User: The target is a PIN domain-containing protein: MQQVLIDACGWVACIDAKLNIDQAMETLLGPCEWLLLPSVFDELNRLQEDRGRAKPLLLNMLEAKSTRVEDESRSHTDDALLSHAQEHGCAVLTVDTELKRRLYEANVQVIEVRQNNRLHLIDSL

The starting nanobody, numbered sequentially like the target, is: QLQLVESGGGLVQAGGSMRLSCAASRNISGLWMGWHRQAPGKQRELVAKIDRGWISYADSVKGRFTISRDNTKNTVYLQMNSLKVEDTAVYYCAAADFTLWTYYWGQGTQVTVSS

A model of the two together, with the target as the first chain:
Amino acid sequence: MQQVLIDACGWVACIDAKLNIDQAMETLLGPCEWLLLPSVFDELNRLQEDRGRAKPLLLNMLEAKSTRVEDESRSHTDDALLSHAQEHGCAVLTVDTELKRRLYEANVQVIEVRQNNRLHLIDSL
Amino acid sequence: QLQLVESGGGLVQAGGSMRLSCAASRNISGLWMGWHRQAPGKQRELVAKIDRGWISYADSVKGRFTISRDNTKNTVYLQMNSLKVEDTAVYYCAAADFTLWTYYWGQGTQVTVSS
Repeated sequence: MQQVLIDACGWVACIDAKLNIDQAMETLLGPCEWLLLPSVFDELNRLQEDRGRAKPLLLNMLEAKSTRVEDESRSHTDDALLSHAQEHGCAVLTVDTELKRRLYEANVQVIEVRQNNRLHLIDSL
Repeated sequence: QLQLVESGGGLVQAGGSMRLSCAASRNISGLWMGWHRQAPGKQRELVAKIDRGWISYADSVKGRFTISRDNTKNTVYLQMNSLKVEDTAVYYCAAADFTLWTYYWGQGTQVTVSS
């Protein structure tokens, strides 16, 4: 079963695009497991506070769907995402330009939300 | 709309067992289903989930609680064994629909574990 690490900006992009991320992930990758680092969830909680109640991030749905994983690298979130993805062969959902470049150069599969409100695997930069 | 109705709660002695049921108003095959609990003075926490064939548990209940589903009856179960006083809570059945961005809740059933 394919594993996908959820980056904070990736989740926000899916929410803002009103994407059915469960269906979109299955269409793109087949059955997959969503992984959630503690530092990503902490970042999302802070973002939710800044956005206010009118723009909910639906973090209860993310938490319910995801499998919690430990940050074995003990580094900043982007470094933890890269390290975990390399060690376990996970894809990463993100729209962060710098993180996408780092993941691509490390031969990690990258999933992004594009203008057509669909998920895409990055095949080139 | 999806309605969820919990049953099976009540009073039980520590070390005992109890099975909760959650009847759904329509077909639940393929849906994410879960059980949450909320103890007095605490935040609601997810204790068990089933997502198609994927099952997981909170660390506090692993090995004691078992989630299962019967799609022919549109029912999800939570078998709770080796109950502890700290398992006392209102237990809520939940479902998630990622097409509608909707989280459905049951009304909850009280579980009280006495020492």

All structures and outcomes here come from a prediction model and its scoring of the interface, not from experiments.

What happens with Ser56→Arg/Trp101→Phe in the nanobody?

Expert: Ser56 in CDR2 has no steady contact with the target, while Trp101 in CDR3 rests against target Trp11 and Met61. The mutant outperforms the start in silico and becomes the running best. Arg56 forms a salt bridge with target Glu33, and Phe101 settles against target Lys18, Leu19 and Leu58. Binder Asp51 also comes near the similarly charged target Asp22. The new ion pair, the altered aromatic packing or both could explain the gain.

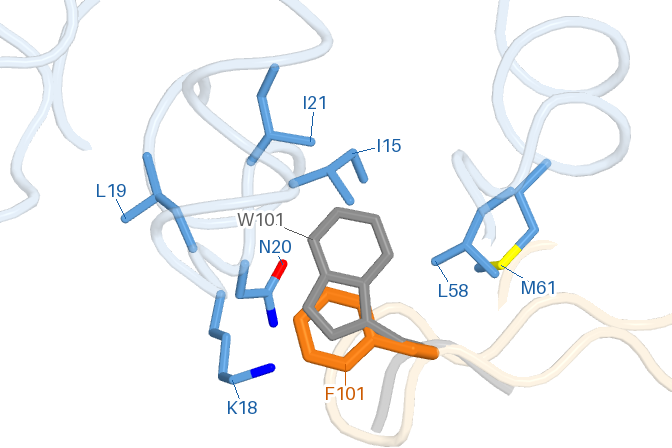
Trp101→Phe near target Lys18, Leu19, Leu58 and Met61, with the old side chain gray, the new one orange and target residues blue. Here and below, any dashes link polar atoms that lie close in one sampled model; a bond that most other predictions lack is treated as absent in the text.

User: How does Arg52→Ser fare?

Expert: Arg52 in CDR2 forms salt bridges with target Asp22 and Glu26 and lies against the latter, though it is also near the positive target Lys65. Predicted binding is greatly reduced. The model cannot place the mutant reliably, probably because a short, neutral serine cannot pair with those helical acids.

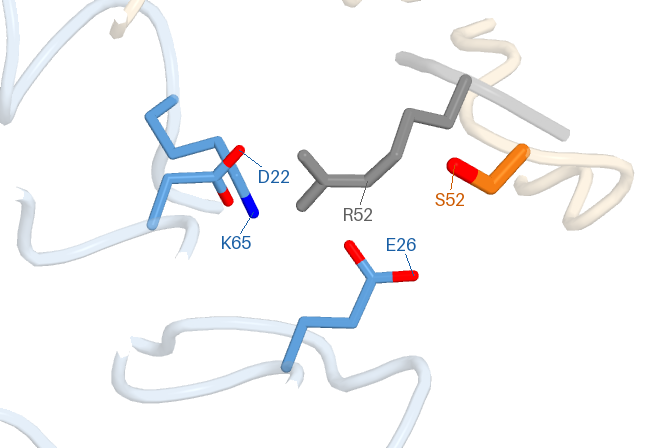
Arg52→Ser beside target Asp22, Glu26 and Lys65.

User: What about Arg52→Gly/Phe101→Trp?

Expert: Arg52 pairs with target Asp22 and Glu26, and Phe101 touches target Lys18, Leu19 and Leu58. This mutant is far inferior to the running best by the score, with no dependable binding geometry. Losing the salt bridges may be enough to explain that, so the effect of restoring tryptophan cannot be separated out.

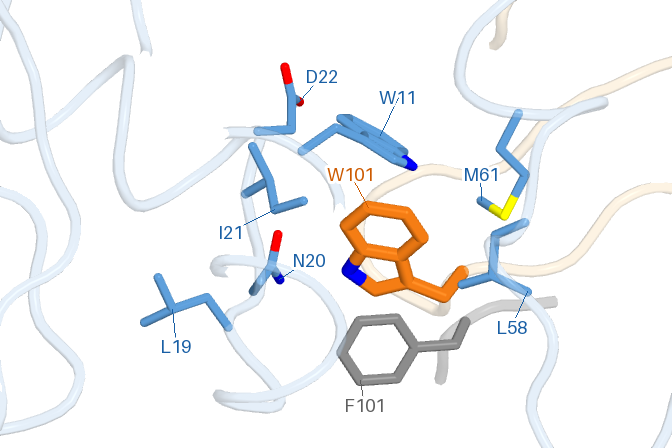
Phe101→Trp among target Trp11, Leu19, Leu58 and Met61.

User: And Thr102→Ser?

Expert: Thr102 in CDR3 only grazes target Met61. Predicted binding is improved, and Ser102 joins the running best. Serine keeps the hydroxyl and drops a methyl group, but it touches that methionine just as lightly, so the contacts do not explain the gain.

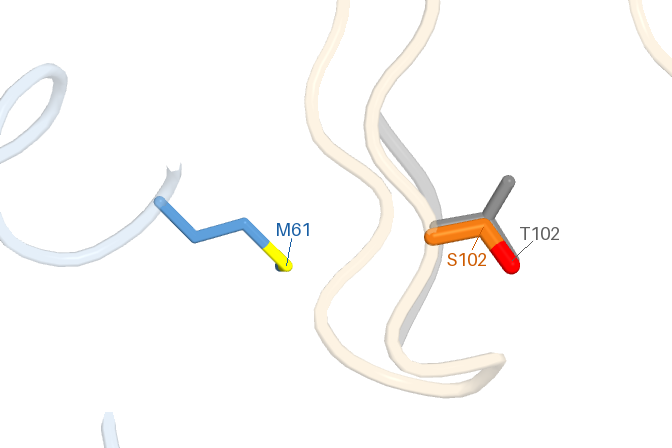
Thr102→Ser next to target Met61.

User: What does Trp32→Phe do?

Expert: Trp32 in CDR1 lies against Ala64 and Lys65 on a target helix. The mutant underperforms in silico, so tryptophan stays. Phenylalanine reaches the same residues, but its smaller ring may cover them less fully than the indole does.

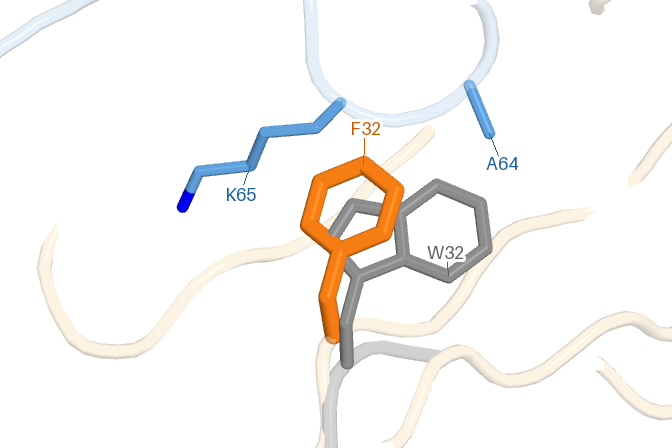
Trp32→Phe with target Ala64 and Lys65.

User: How about Phe98→Pro?

Expert: Phe98 in CDR3 sits among target Asp22, Trp34, Met61 and Lys65. By the score, the proline mutant is far inferior, and its placement is uncertain. Proline removes the aromatic ring and restricts the backbone, so it probably leaves this site poorly filled and may also distort the loop.

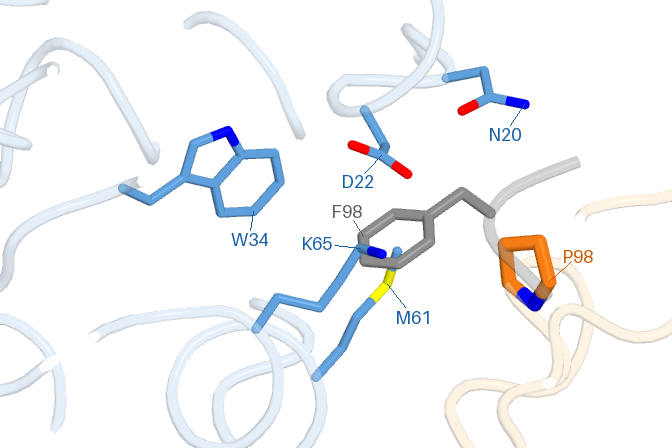
Phe98→Pro amid target Asp22, Trp34, Met61 and Lys65.

User: What comes of Asp51→Asn?

Expert: Asp51 in CDR2 lies against target Lys65 and forms a salt bridge with it, while sitting close to the negative target Asp22. Predicted binding is sharply reduced, and no reliable complex emerges. Asparagine has nearly the same shape without the charge, which suggests that attraction to the lysine outweighs any repulsion from the nearby acid.

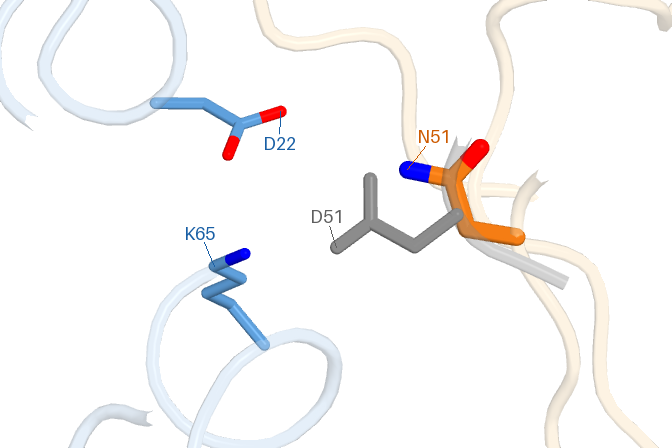
Asp51→Asn near target Asp22 and Lys65.

User: And Trp54→Ser/Tyr103→Leu?

Expert: Trp54 in CDR2 contacts target Met1, and Tyr103 in CDR3 covers target Asn60, Met61 and Ala64. The mutant underperforms the running best by a wide margin in silico. The model finds no convincing arrangement for it. Lost aromatic surface is a plausible cause, though neither substitution can be blamed individually.

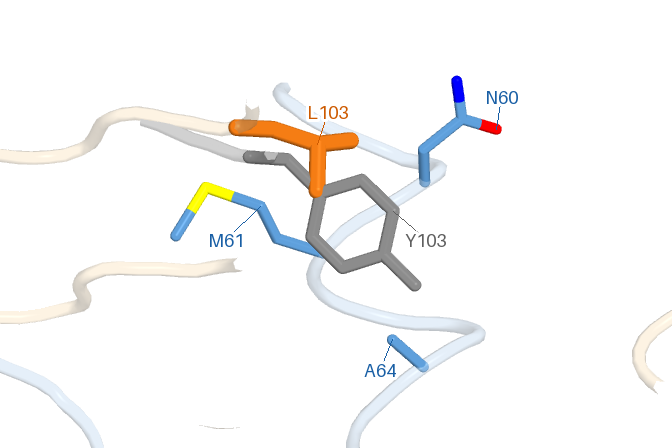
Tyr103→Leu alongside target Asn60, Met61 and Ala64.

User: How does Phe98→His compare?

Expert: The phenyl ring being replaced contacts target Asp22, Trp34, Met61 and Lys65. With histidine, predicted binding is greatly reduced, and the binding geometry is unresolved. A flat ring alone seems insufficient: histidine is smaller and more polar, probably a poor match for the target's tryptophan and methionine.

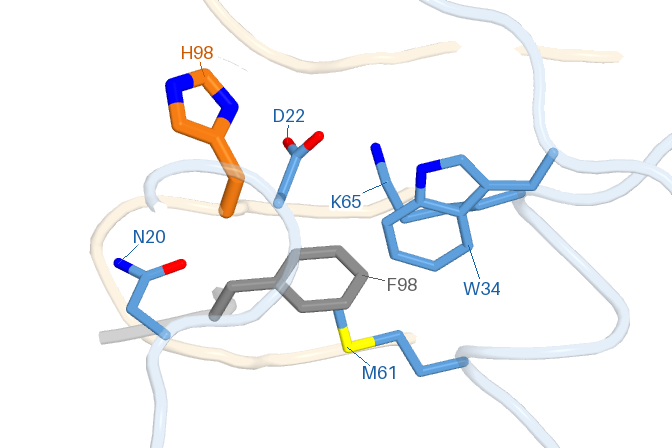
Phe98→His with target Asp22, Trp34, Met61 and Lys65.

User: What happens with Arg52→Asn/Trp54→Gly?

Expert: Arg52 bridges to target Asp22 and Glu26, while Trp54 leans on target Met1. The result is far inferior by the score and cannot be positioned with confidence. The mutant loses both a positive charge and a large ring, and glycine may loosen CDR2. Any of these could contribute.

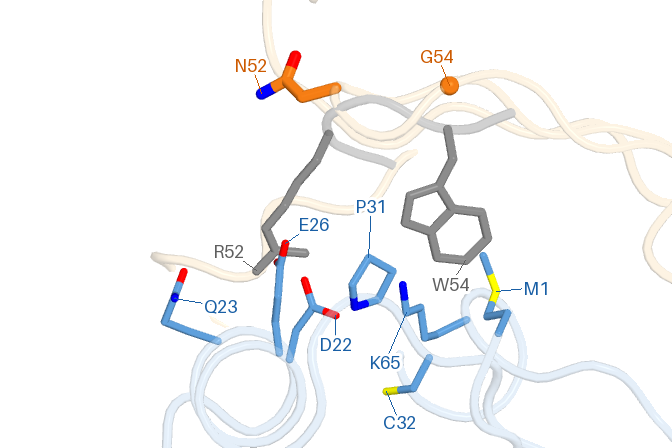
Arg52→Asn/Trp54→Gly near target Met1, Asp22, Glu26 and Lys65.

User: What about Phe98→Gly?

Expert: Phe98 is tucked against target Asp22, Trp34, Met61 and Lys65. In silico, the mutant underperforms severely. The nanobody adopts a different pose, in which Gly98 merely brushes target Thr97. Together with the proline and histidine mutants, this suggests that the phenyl ring anchors the nanobody at its site.

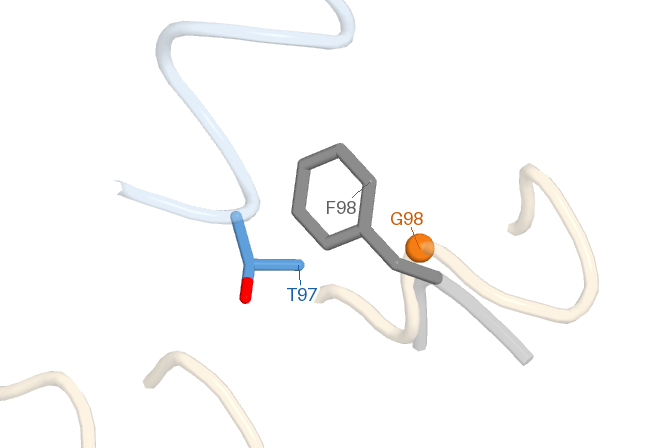
Phe98→Gly near target Thr97, with the old binder laid onto the new pose.

User: And Lys49→Leu?

Expert: Lys49 in CDR2 donates a hydrogen bond to the backbone of target Lys65. Predicted binding is much reduced, leaving no trustworthy model of the complex. Leucine's side chain cannot form that bond, which likely helps align CDR2 with the end of the target helix.

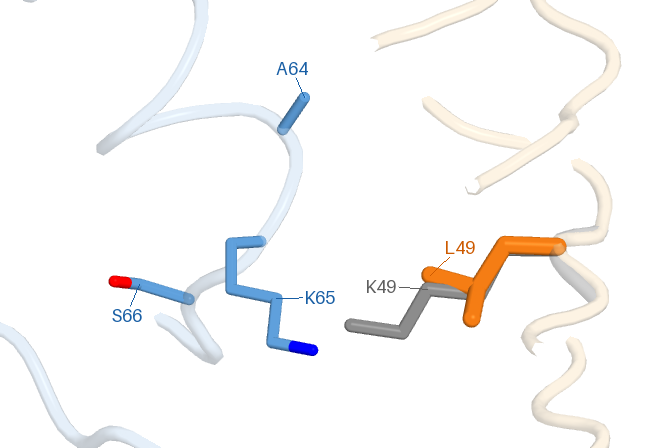
Lys49→Leu near target Ala64, Lys65 and Ser66, with the mutant laid onto the earlier design's pose.

User: What does Arg52→Leu do?

Expert: Besides its salt bridges to target Asp22 and Glu26, Arg52 rests its side chain against that glutamate. The leucine mutant is far inferior by the score, and where it sits is unclear. Leucine offers nonpolar packing but no charge. Since polar serine also fares poorly, arginine's charge and reach are probably what matter.

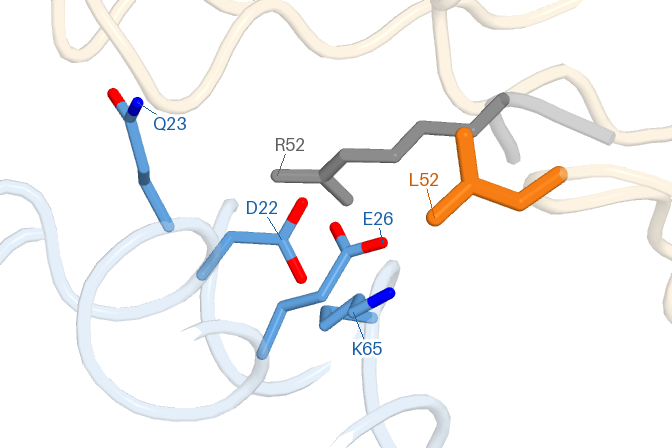
Arg52→Leu beside target Asp22, Gln23, Glu26 and Lys65.

User: How does Tyr103→Phe fare?

Expert: Tyr103 lies across the target helix at Asn60, Met61 and Ala64. This mutant is superior by the score and becomes the running best. Phenylalanine keeps the same contacts, so the hydroxyl appears dispensable. A less polar ring may suit the methionine and alanine better, although the contacts alone do not show why.

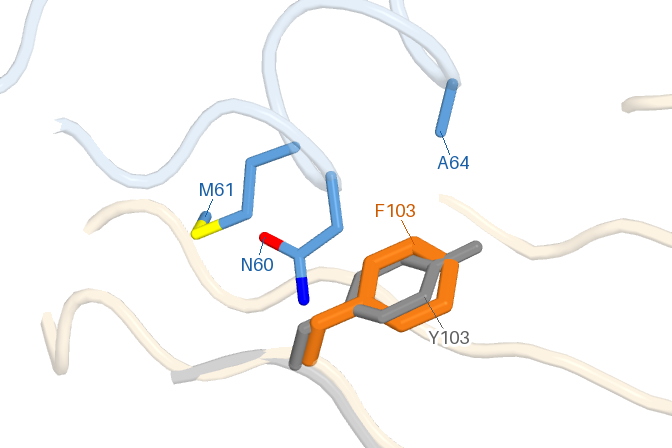
Tyr103→Phe against target Asn60, Met61 and Ala64.

User: And Phe103→Val?

Expert: Phe103 now covers target Asn60, Met61 and Ala64. Predicted binding is strongly reduced with valine, and the model settles on no reliable pose. The short, branched side chain probably cannot span the helix surface that either aromatic ring covers, so hydrophobicity alone seems not to be enough.

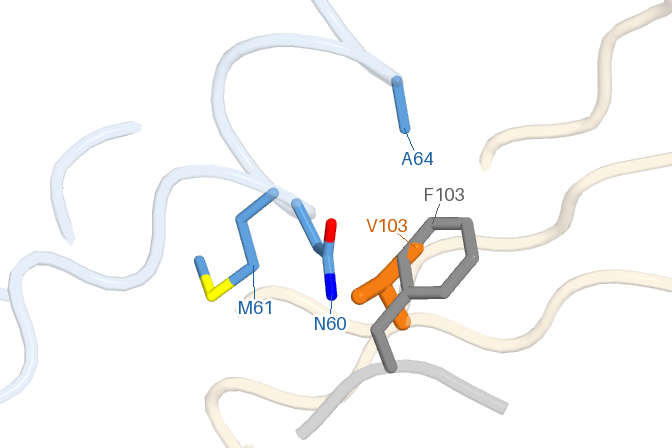
Phe103→Val with target Asn60, Met61 and Ala64.

User: What comes of Thr99→Gly?

Expert: Thr99 in CDR3 forms a hydrogen bond with Asn20 in a target loop. The mutant outperforms the running best in silico, and Gly99 is carried forward. The hydrogen bond is gone and glycine makes only glancing contact with that asparagine, so the contacts do not account for the gain. Added backbone freedom might help the binder's neighboring Phe98 and Phe101 settle.

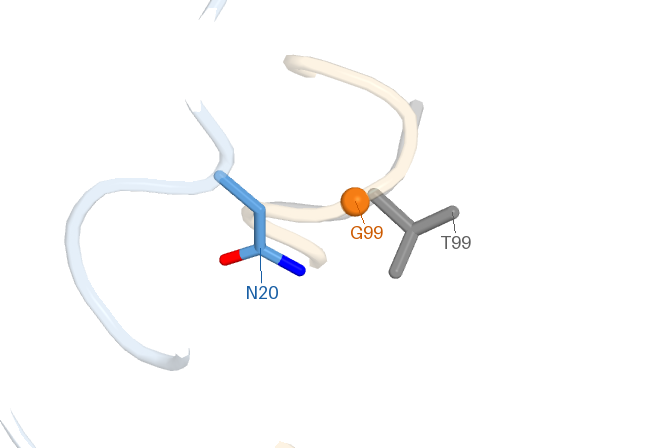
Thr99→Gly next to target Asn20.

User: How about Ser102→Asn?

Expert: Ser102 has only a faint contact with target Met61. The asparagine mutant is inferior by the score, so serine stays. Its contact with that methionine is similarly faint and offers no explanation. Serine ranks above both threonine and asparagine, which may reflect a preference for a small side chain.

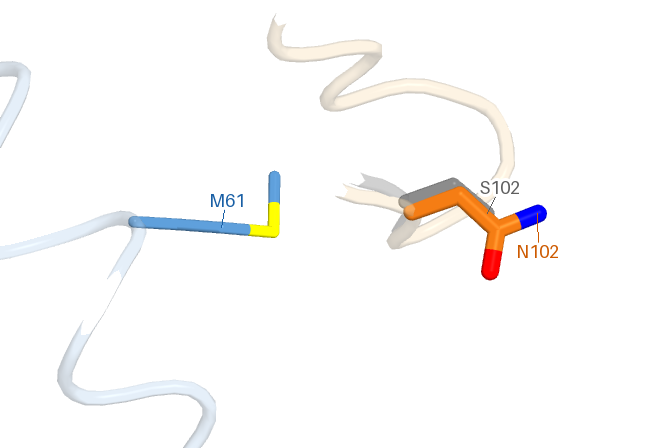
Ser102→Asn beside target Met61.

User: Which design ranks highest overall, and what does this target want from a binder?

Expert: The best design carries Ser56→Arg/Thr99→Gly/Trp101→Phe/Thr102→Ser/Tyr103→Phe. It is far superior to the start by the score, and its interface is predicted with confidence.

Its sequence is: QLQLVESGGGLVQAGGSMRLSCAASRNISGLWMGWHRQAPGKQRELVAKIDRGWIRYADSVKGRFTISRDNTKNTVYLQMNSLKVEDTAVYYCAAADFGLFSFYWGQGTQVTVSS

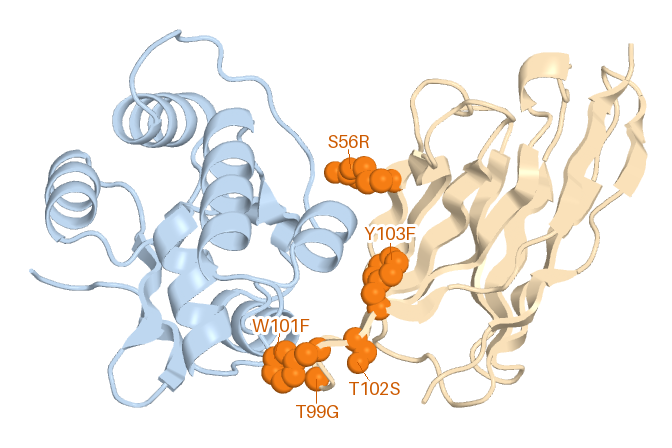
The whole final complex, with the target pale blue, the binder pale orange and side chains that differ from the start as orange spheres.

The predictions favor a charged CDR2 that complements the target. Binder Arg52 pairs with target Asp22 and Glu26, Asp51 pairs with target Lys65, and Lys49 hydrogen-bonds to the target backbone at Ala64 and Lys65. Binder Arg56 adds a salt bridge to target Glu33, though its benefit is seen only together with Phe101.

They also favor aromatic side chains matched to each patch: Phe98 between target Asp22, Trp34, Met61 and Lys65, Phe103 across target Asn60, Met61 and Ala64, and the larger Trp32 over target Ala64 and Lys65. Binder Phe101 meets target Lys18, Leu19 and Leu58, and Trp54 meets target Met1, but neither position is varied alone. At binder positions 99 and 102, the small residues glycine and serine are preferred despite making little contact.

For predicted binding, the changes to avoid are removing the charge at binder position 49, 51 or 52, replacing Phe98 with a smaller or more polar residue, and giving up the ring at 103. Shrinking Trp32 to phenylalanine or enlarging Ser102 to asparagine carries a smaller but clear computed cost.